Q: A leucine on a helix, set among charged residues, marks this site on a NUDIX hydrolase from Lachnospiraceae.

The target sequence is: MSELRDRNGLTEEEYLKSYDPDKWKKPSLTADICIISKKGSEKKVLLIKRGNHPCLGKWAFPGGFSEEGERIEETATRELLEETGIAMTPKELTLVGVYSKPGRDPRGWTVSAAYLAVVDPDKVRPIAADDAADAGWFTVIAEDGNIRFLNAETELTLKDLAFDHDDIMMDALKKS

The starting minibinder is: QSRLQNEDEAEEVELPDGSILVILVKDEYVFVGVGGRNRMFRKETFDPEELDVDLSEEIAEFLREYVRSR

Predicted starting complex, target first:
Amino acid sequence: MSELRDRNGLTEEEYLKSYDPDKWKKPSLTADICIISKKGSEKKVLLIKRGNHPCLGKWAFPGGFSEEGERIEETATRELLEETGIAMTPKELTLVGVYSKPGRDPRGWTVSAAYLAVVDPDKVRPIAADDAADAGWFTVIAEDGNIRFLNAETELTLKDLAFDHDDIMMDALKKS
Amino acid sequence: QSRLQNEDEAEEVELPDGSILVILVKDEYVFVGVGGRNRMFRKETFDPEELDVDLSEEIAEFLREYVRSR
């Protein structure tokens, strides 16, 4: 039985030995997690205040860059765990979408896979400000075509969200 | 001190230095809170020696068996 060979006479193994993975520019891949605590009609969303540039002082979903050897849904659960202490598995996540608009991240060419997780508030405690790096659960208030995010200390609007997390928030809330 | 925020099914283990390790197994993953850090591992390759904390041999073996049994 003949081996399969391409137009240059190479088997797959021979082709891969000469393949240069750096030939093409590639985006960085990130994951972001919209985690919503839902009880009746009340929804709370978990947000983290950014402590570094870019978007210093803006609020963002837990998230971060993928690492080599990691599935992107594992990036999501790992970053959530590291930043908030909330342990979830990929089976508990729903893909909201892929966000790849040029310029969405001022650091460079970045694509995000955004996830939604809906949790029972009786299983996940609110994060106190002194227990985490400026994280908090915000009650979602949608009135008169406007949306706000409230906790005891802070009121946010979509303008207070980093990157394109305003778009991600609206898409995730529709799926929640 | 690192704390896992999920209350169910987590196990607490006191280390020789008196600090507390918290471990949770869910599906094919192991979640560990110890030494001010929360880390996630795949169950199939979990190795307590990679936790960067002093374990007694007894505690290391307990963690291996705990994960295998879950």

How do they meet?

A: All structures and outcomes here are computed predictions, untested by experiment. The binder's strands lie across the target helix bearing Glu74 and that leucine, Leu81, while its N-terminal loop runs beside the target's Gly85 to Ala87. Every residue we discuss numbered 69 or higher is the target's, and the rest are the binder's.

Q: The first mutant pairs E7V with F31W. Loop residue Glu7 forms a salt bridge with Arg125, and strand residue Phe31 rests on Leu81, Ala87, Met88 and Thr89. What's the predicted effect on binding?

A: Negative. Trp31 keeps the same partners, but Val7 finds no steady one. Leu4 reaches Leu81, while Lys26 and Asp27 lose hydrogen bonds to Ala87 and Thr89, and Tyr29 leaves Thr89. The larger ring may crowd its neighbours, though either edit could be responsible.

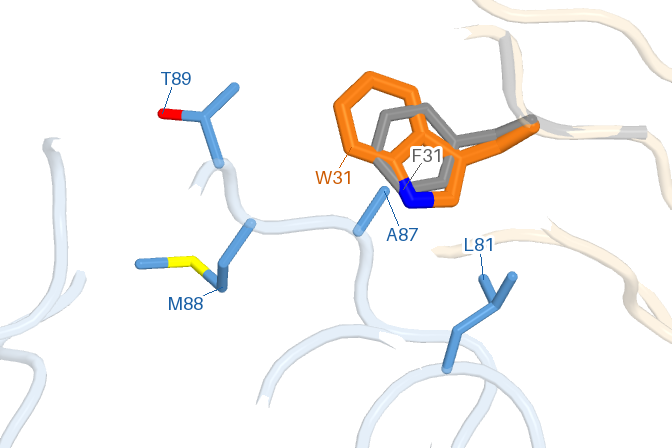
F31W beside Leu81, Ala87, Met88 and Thr89, with the old side chain gray, the new one orange and target residues blue. Here and below, any dashes link polar atoms that lie close in one sampled model; only those that persist from model to model count as bonds in the text.

Q: On the fourth strand, Met40 lies against Glu74, Thr77 and Arg78, while Arg42 pairs with Glu74 and hydrogen-bonds to the Gly69 backbone. Do M40R and R42Q leave binding intact?

A: No, predicted binding is badly impaired, and no reliable pose emerges. Putting a positive charge near Arg78 and removing the salt bridge are both plausible causes.

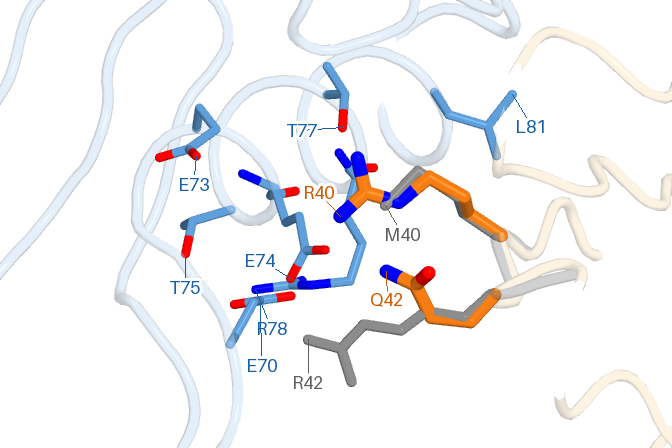
M40R and R42Q overlaid on the earlier pose, near Glu74, Thr77 and Arg78.

Q: Tell me whether F31M alone, replacing that ring on Leu81 and Ala87 to Thr89, improves affinity.

A: Yes, predicted affinity improves, making this the best design so far. Met31 touches just Leu81 and Ala87, and Asn38 gains a hydrogen bond to the Leu81 backbone. A flexible side chain may let the sheet settle more comfortably.

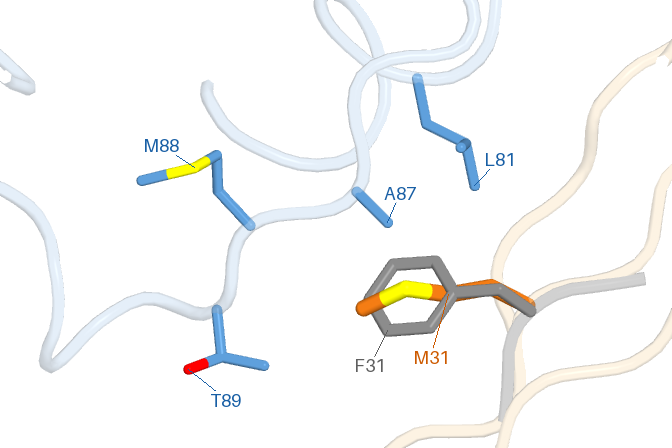
F31M with Leu81, Ala87, Met88 and Thr89.

Q: Asn38, on the fourth strand, now both leans on Leu81 and bonds to its backbone. What's the effect of N38W?

A: Negative, in the prediction. Trp38 contacts Leu81 and Glu82, with a backbone hydrogen bond to the latter, but the binder shifts. Arg42 loses Gly69 and Glu74, Met31 loses Ala87, and Asp27 nears the like-charged Glu92. The bulky ring probably levers the sheet out of place.

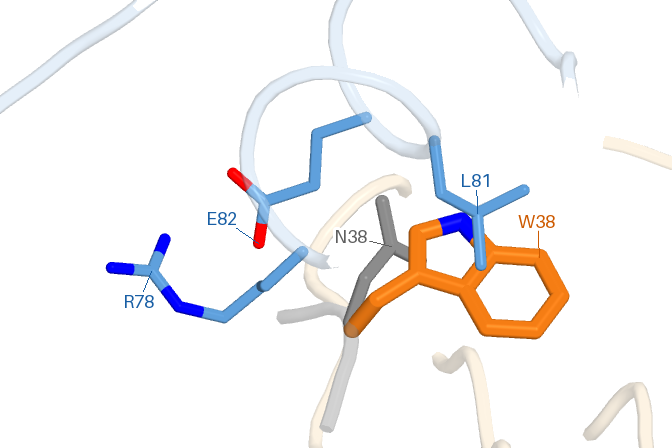
N38W near Arg78, Leu81 and Glu82, with the old binder overlaid on the new pose.

Q: In the loops, Arg3 grazes Arg125 and Gly36 grazes Asp130. Does binding survive R3H with G36E?

A: No, it is predicted to suffer severely, with no dependable pose. Such faint contacts hardly explain that. Glu36 might repel Asp130 or strain a turn suited to glycine, but neither edit is tried alone.

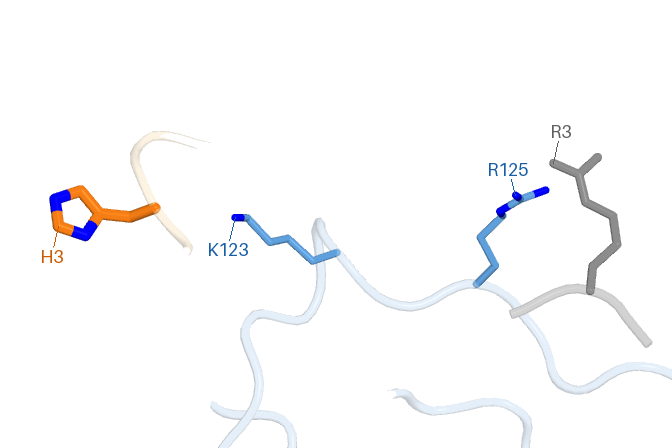
R3H overlaid on the earlier pose, near Lys123 and Arg125.

Q: In the best design so far, loop residue Gln5 only brushes Lys123, and Asn38 holds Leu81. Do Q5I and N38M raise affinity?

A: No, predicted affinity is steady, so neither is kept. In a shifted pose, Ile5 nestles against Ile86 and Val124, while Met38 stays on Leu81 without the hydrogen bond. A gain and a loss may cancel.

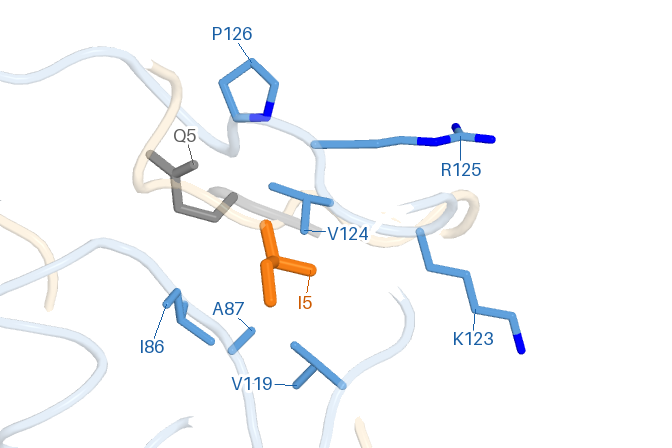
Q5I among Ile86, Ala87, Lys123 and Val124.

Q: Asp8, in the same loop, has no lasting target contact. What does D8W do to binding?

A: The computed effect is neutral. The pose moves, and Trp8 merely skims Ala87 and Arg125, presumably burying too little surface to help.

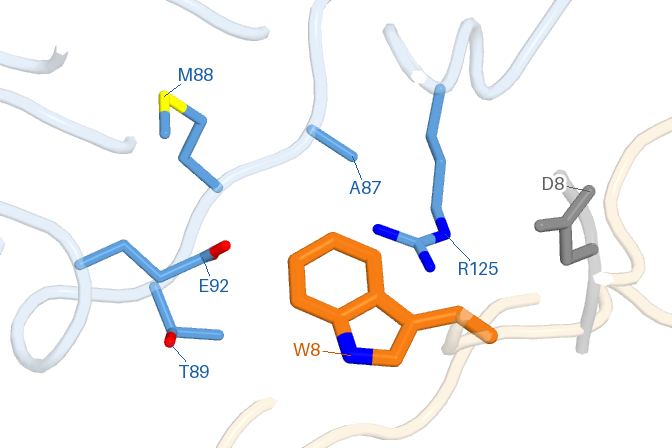
D8W near Ala87 and Arg125, with the old binder overlaid on the new pose.

Q: Nearby, Asn6 makes only glancing contact with Ala87. Does N6F, with D8T at the unengaged Asp8, leave binding intact?

A: Yes, it is predicted to be essentially untouched. Phe6 grazes Arg125 and Thr8 stays free. As the binder shifts, Tyr29 gains a hydrogen bond to Arg71, but Arg42 also approaches that positive charge, perhaps offsetting it.

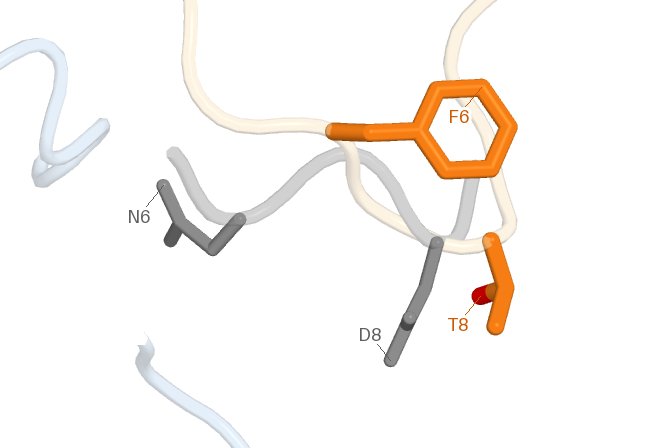
N6F and D8T, with the old binder overlaid on the new pose and no target residue close enough to draw.

Q: Tyr29, on the third strand, hydrogen-bonds to Glu74 and lies against it, Thr89 and Pro90. Tell me whether Y29D improves affinity.

A: No, predicted affinity drops sharply, and the binder cannot be placed with confidence. Aspartate likely fails twice over, giving up the ring's packing and bringing negative charge toward Glu74.

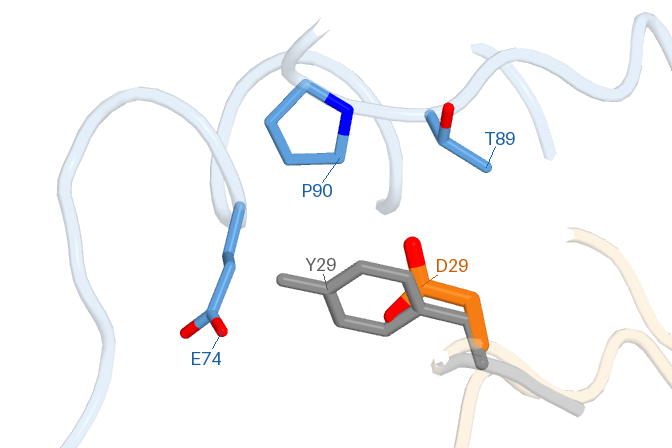
Y29D overlaid on the earlier pose, near Glu74, Thr89 and Pro90.

Q: Met31 sits on Leu81 and Ala87, and Met40 on Thr77 and Arg78. What's the effect of M31F with M40L?

A: Neutral, by prediction, so both methionines stay. Phe31 spreads over Thr77, Leu81 and Ala87 to Thr89, and Leu40 keeps the old partners. Since methionine at 31 fares better than phenylalanine on its own, Leu40 may be compensating.

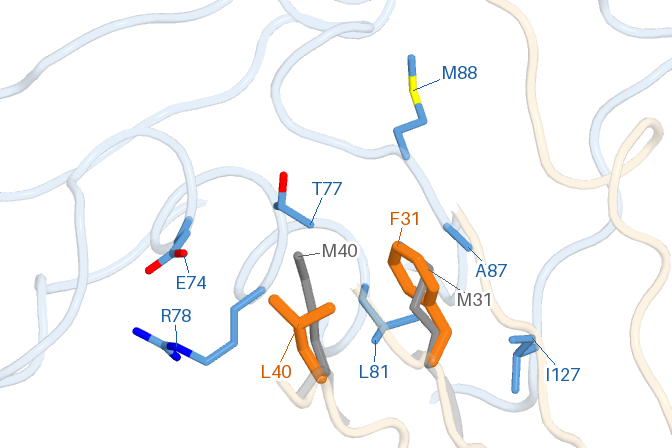
M31F and M40L with Thr77, Arg78, Leu81, Ala87 and Met88.

Q: Gln5 and Gly36 still just brush Lys123 and Asp130, respectively. Does binding hold with Q5T and G36K?

A: Yes, modelled binding is about the same. Thr5 rests on Ala87 and Lys36 on Asp130, with no net benefit. Position 36 apparently does not require glycine.

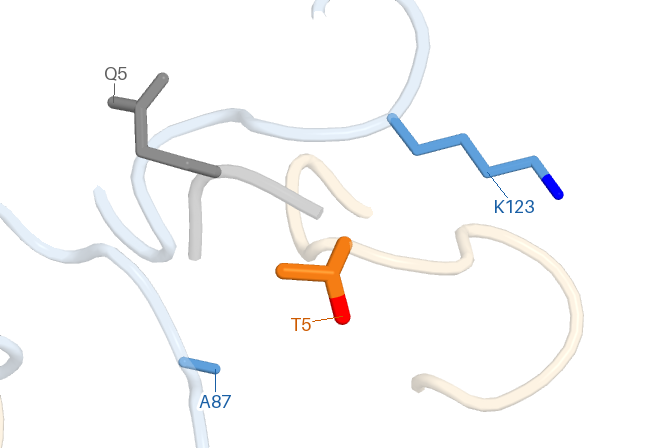
Q5T near Ala87 and Lys123, with the old binder overlaid on the new pose.

Q: Does M40F, at the methionine lying on Thr77 and Arg78, improve affinity?

A: No, expected affinity falls steeply, and no trustworthy pose remains. Methionine and leucine both fit here, so a rigid aromatic ring is probably too bulky against the helix.

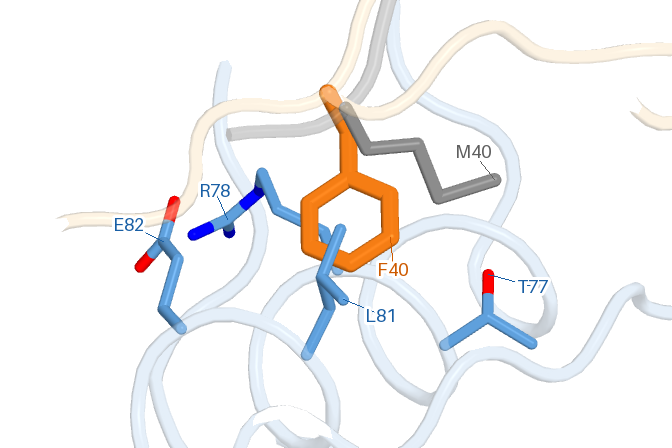
M40F overlaid on the earlier pose, near Thr77, Arg78 and Leu81.

Q: Asn38 bonds to Leu81, and Arg42 to Gly69 and Glu74. What's the effect of N38H with R42T?

A: Strongly negative in the prediction, with no convincing pose. Both mutants lacking Arg42 fare this way, suggesting that its salt bridge is an anchor, though each carries another edit that could share the blame.

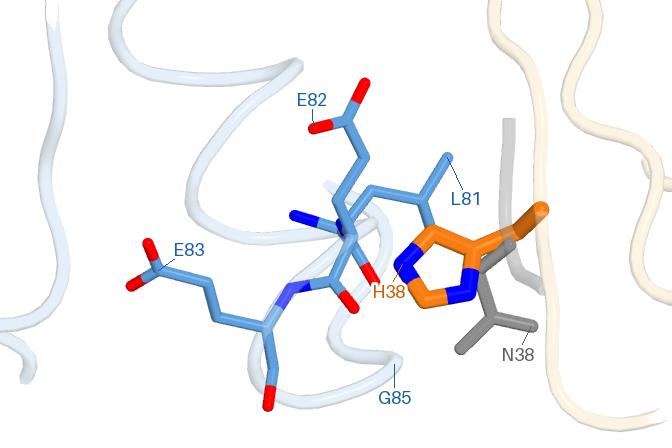
N38H overlaid on the earlier pose, near Leu81, Glu82 and Gly85.

Q: In the best design so far, Gln5 skims Lys123 and Glu7 has no stable partner. Do Q5L and E7V leave binding intact?

A: Yes, and predicted binding improves, so both are carried forward. The pose shifts, and Leu5 lies on Gly85 and Ile86, forming backbone-to-backbone hydrogen bonds with Gly85 and Ala87. Val7 only grazes Ala87 and Lys123. Leucine may help seat the loop along the target's backbone, but the credit belongs to the pair.

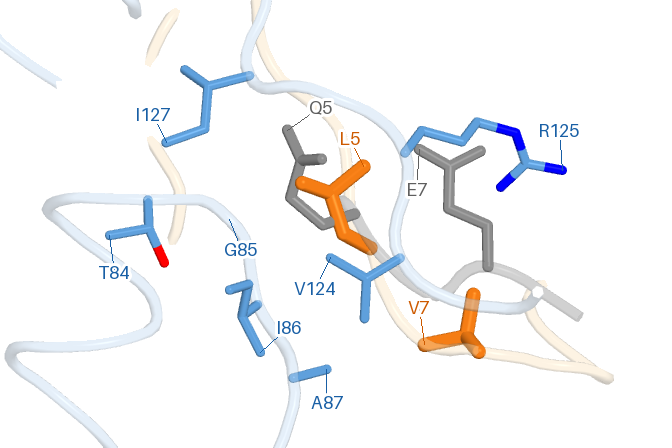
Q5L and E7V beside Gly85, Ile86, Ala87 and Val124.

Q: Leu24, on the second strand, lightly touches Ala87, and Met40 still rests on Thr77 and Arg78. Tell me whether L24G with M40L improves affinity.

A: Yes, predicted affinity improves, and both are kept. Gly24 makes no steady contact, while Leu40 adds Leu81 to its partners. Asn6 and Lys26 gain hydrogen bonds to the Ala87 backbone, and Asn6 also meets Lys123. Removing the side chain at 24 may let them approach, although the edits' contributions cannot be separated.

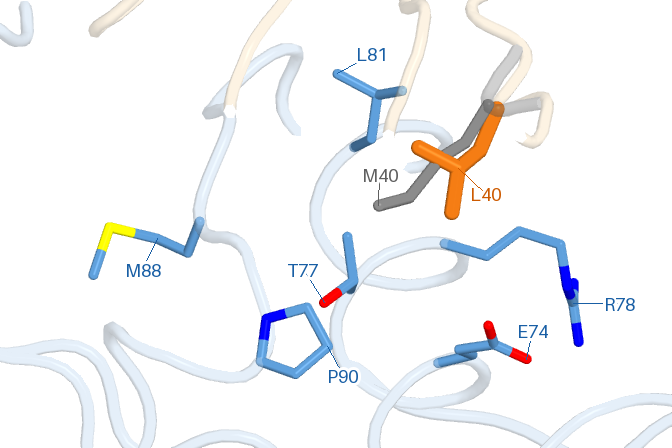
M40L with Thr77, Arg78 and Leu81.

Q: Which design is best overall?

A: That last mutant, carrying Q5L, E7V, L24G, F31M and M40L. It has a confidently modelled interface and is predicted to bind far better than the start.

Its sequence is: QSRLLNVDEAEEVELPDGSILVIGVKDEYVMVGVGGRNRLFRKETFDPEELDVDLSEEIAEFLREYVRSR

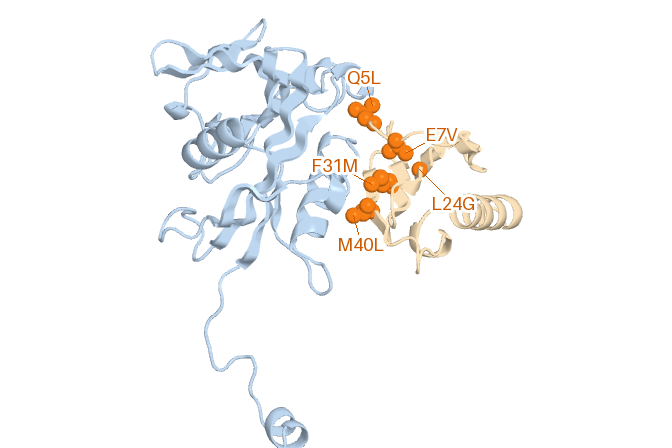
The final complex, with the target pale blue, the binder pale orange and side chains that differ from the start as orange spheres.

Q: What does this target want from a binder?

A: The predictions favor moderately sized nonpolar side chains around the target's Leu81: methionine at binder position 31 and leucine or methionine at 40, with a compact Asn38 bonding to the backbone. Around the target's Glu74, they favor keeping Tyr29 for its ring and hydroxyl, and Arg42 for its positive charge.

Along the target's Gly85 to Glu92, the favored arrangement has Leu5 packing and pairing backbones, Asn6 and Lys26 hydrogen-bonding to Ala87, Asp27 bonding to Thr89, and Lys26 pairing with Glu92. Glycine at 24 may give them room. Asp8 ends up in a salt bridge with Lys123, though earlier replacements there change little.

The predictions disfavor large rings at 38 and 40 and aspartate at 29. Less certainly, because these come in pairs of edits, they argue against tryptophan at 31, arginine at 40, losing Arg42, and combining His3 with Glu36.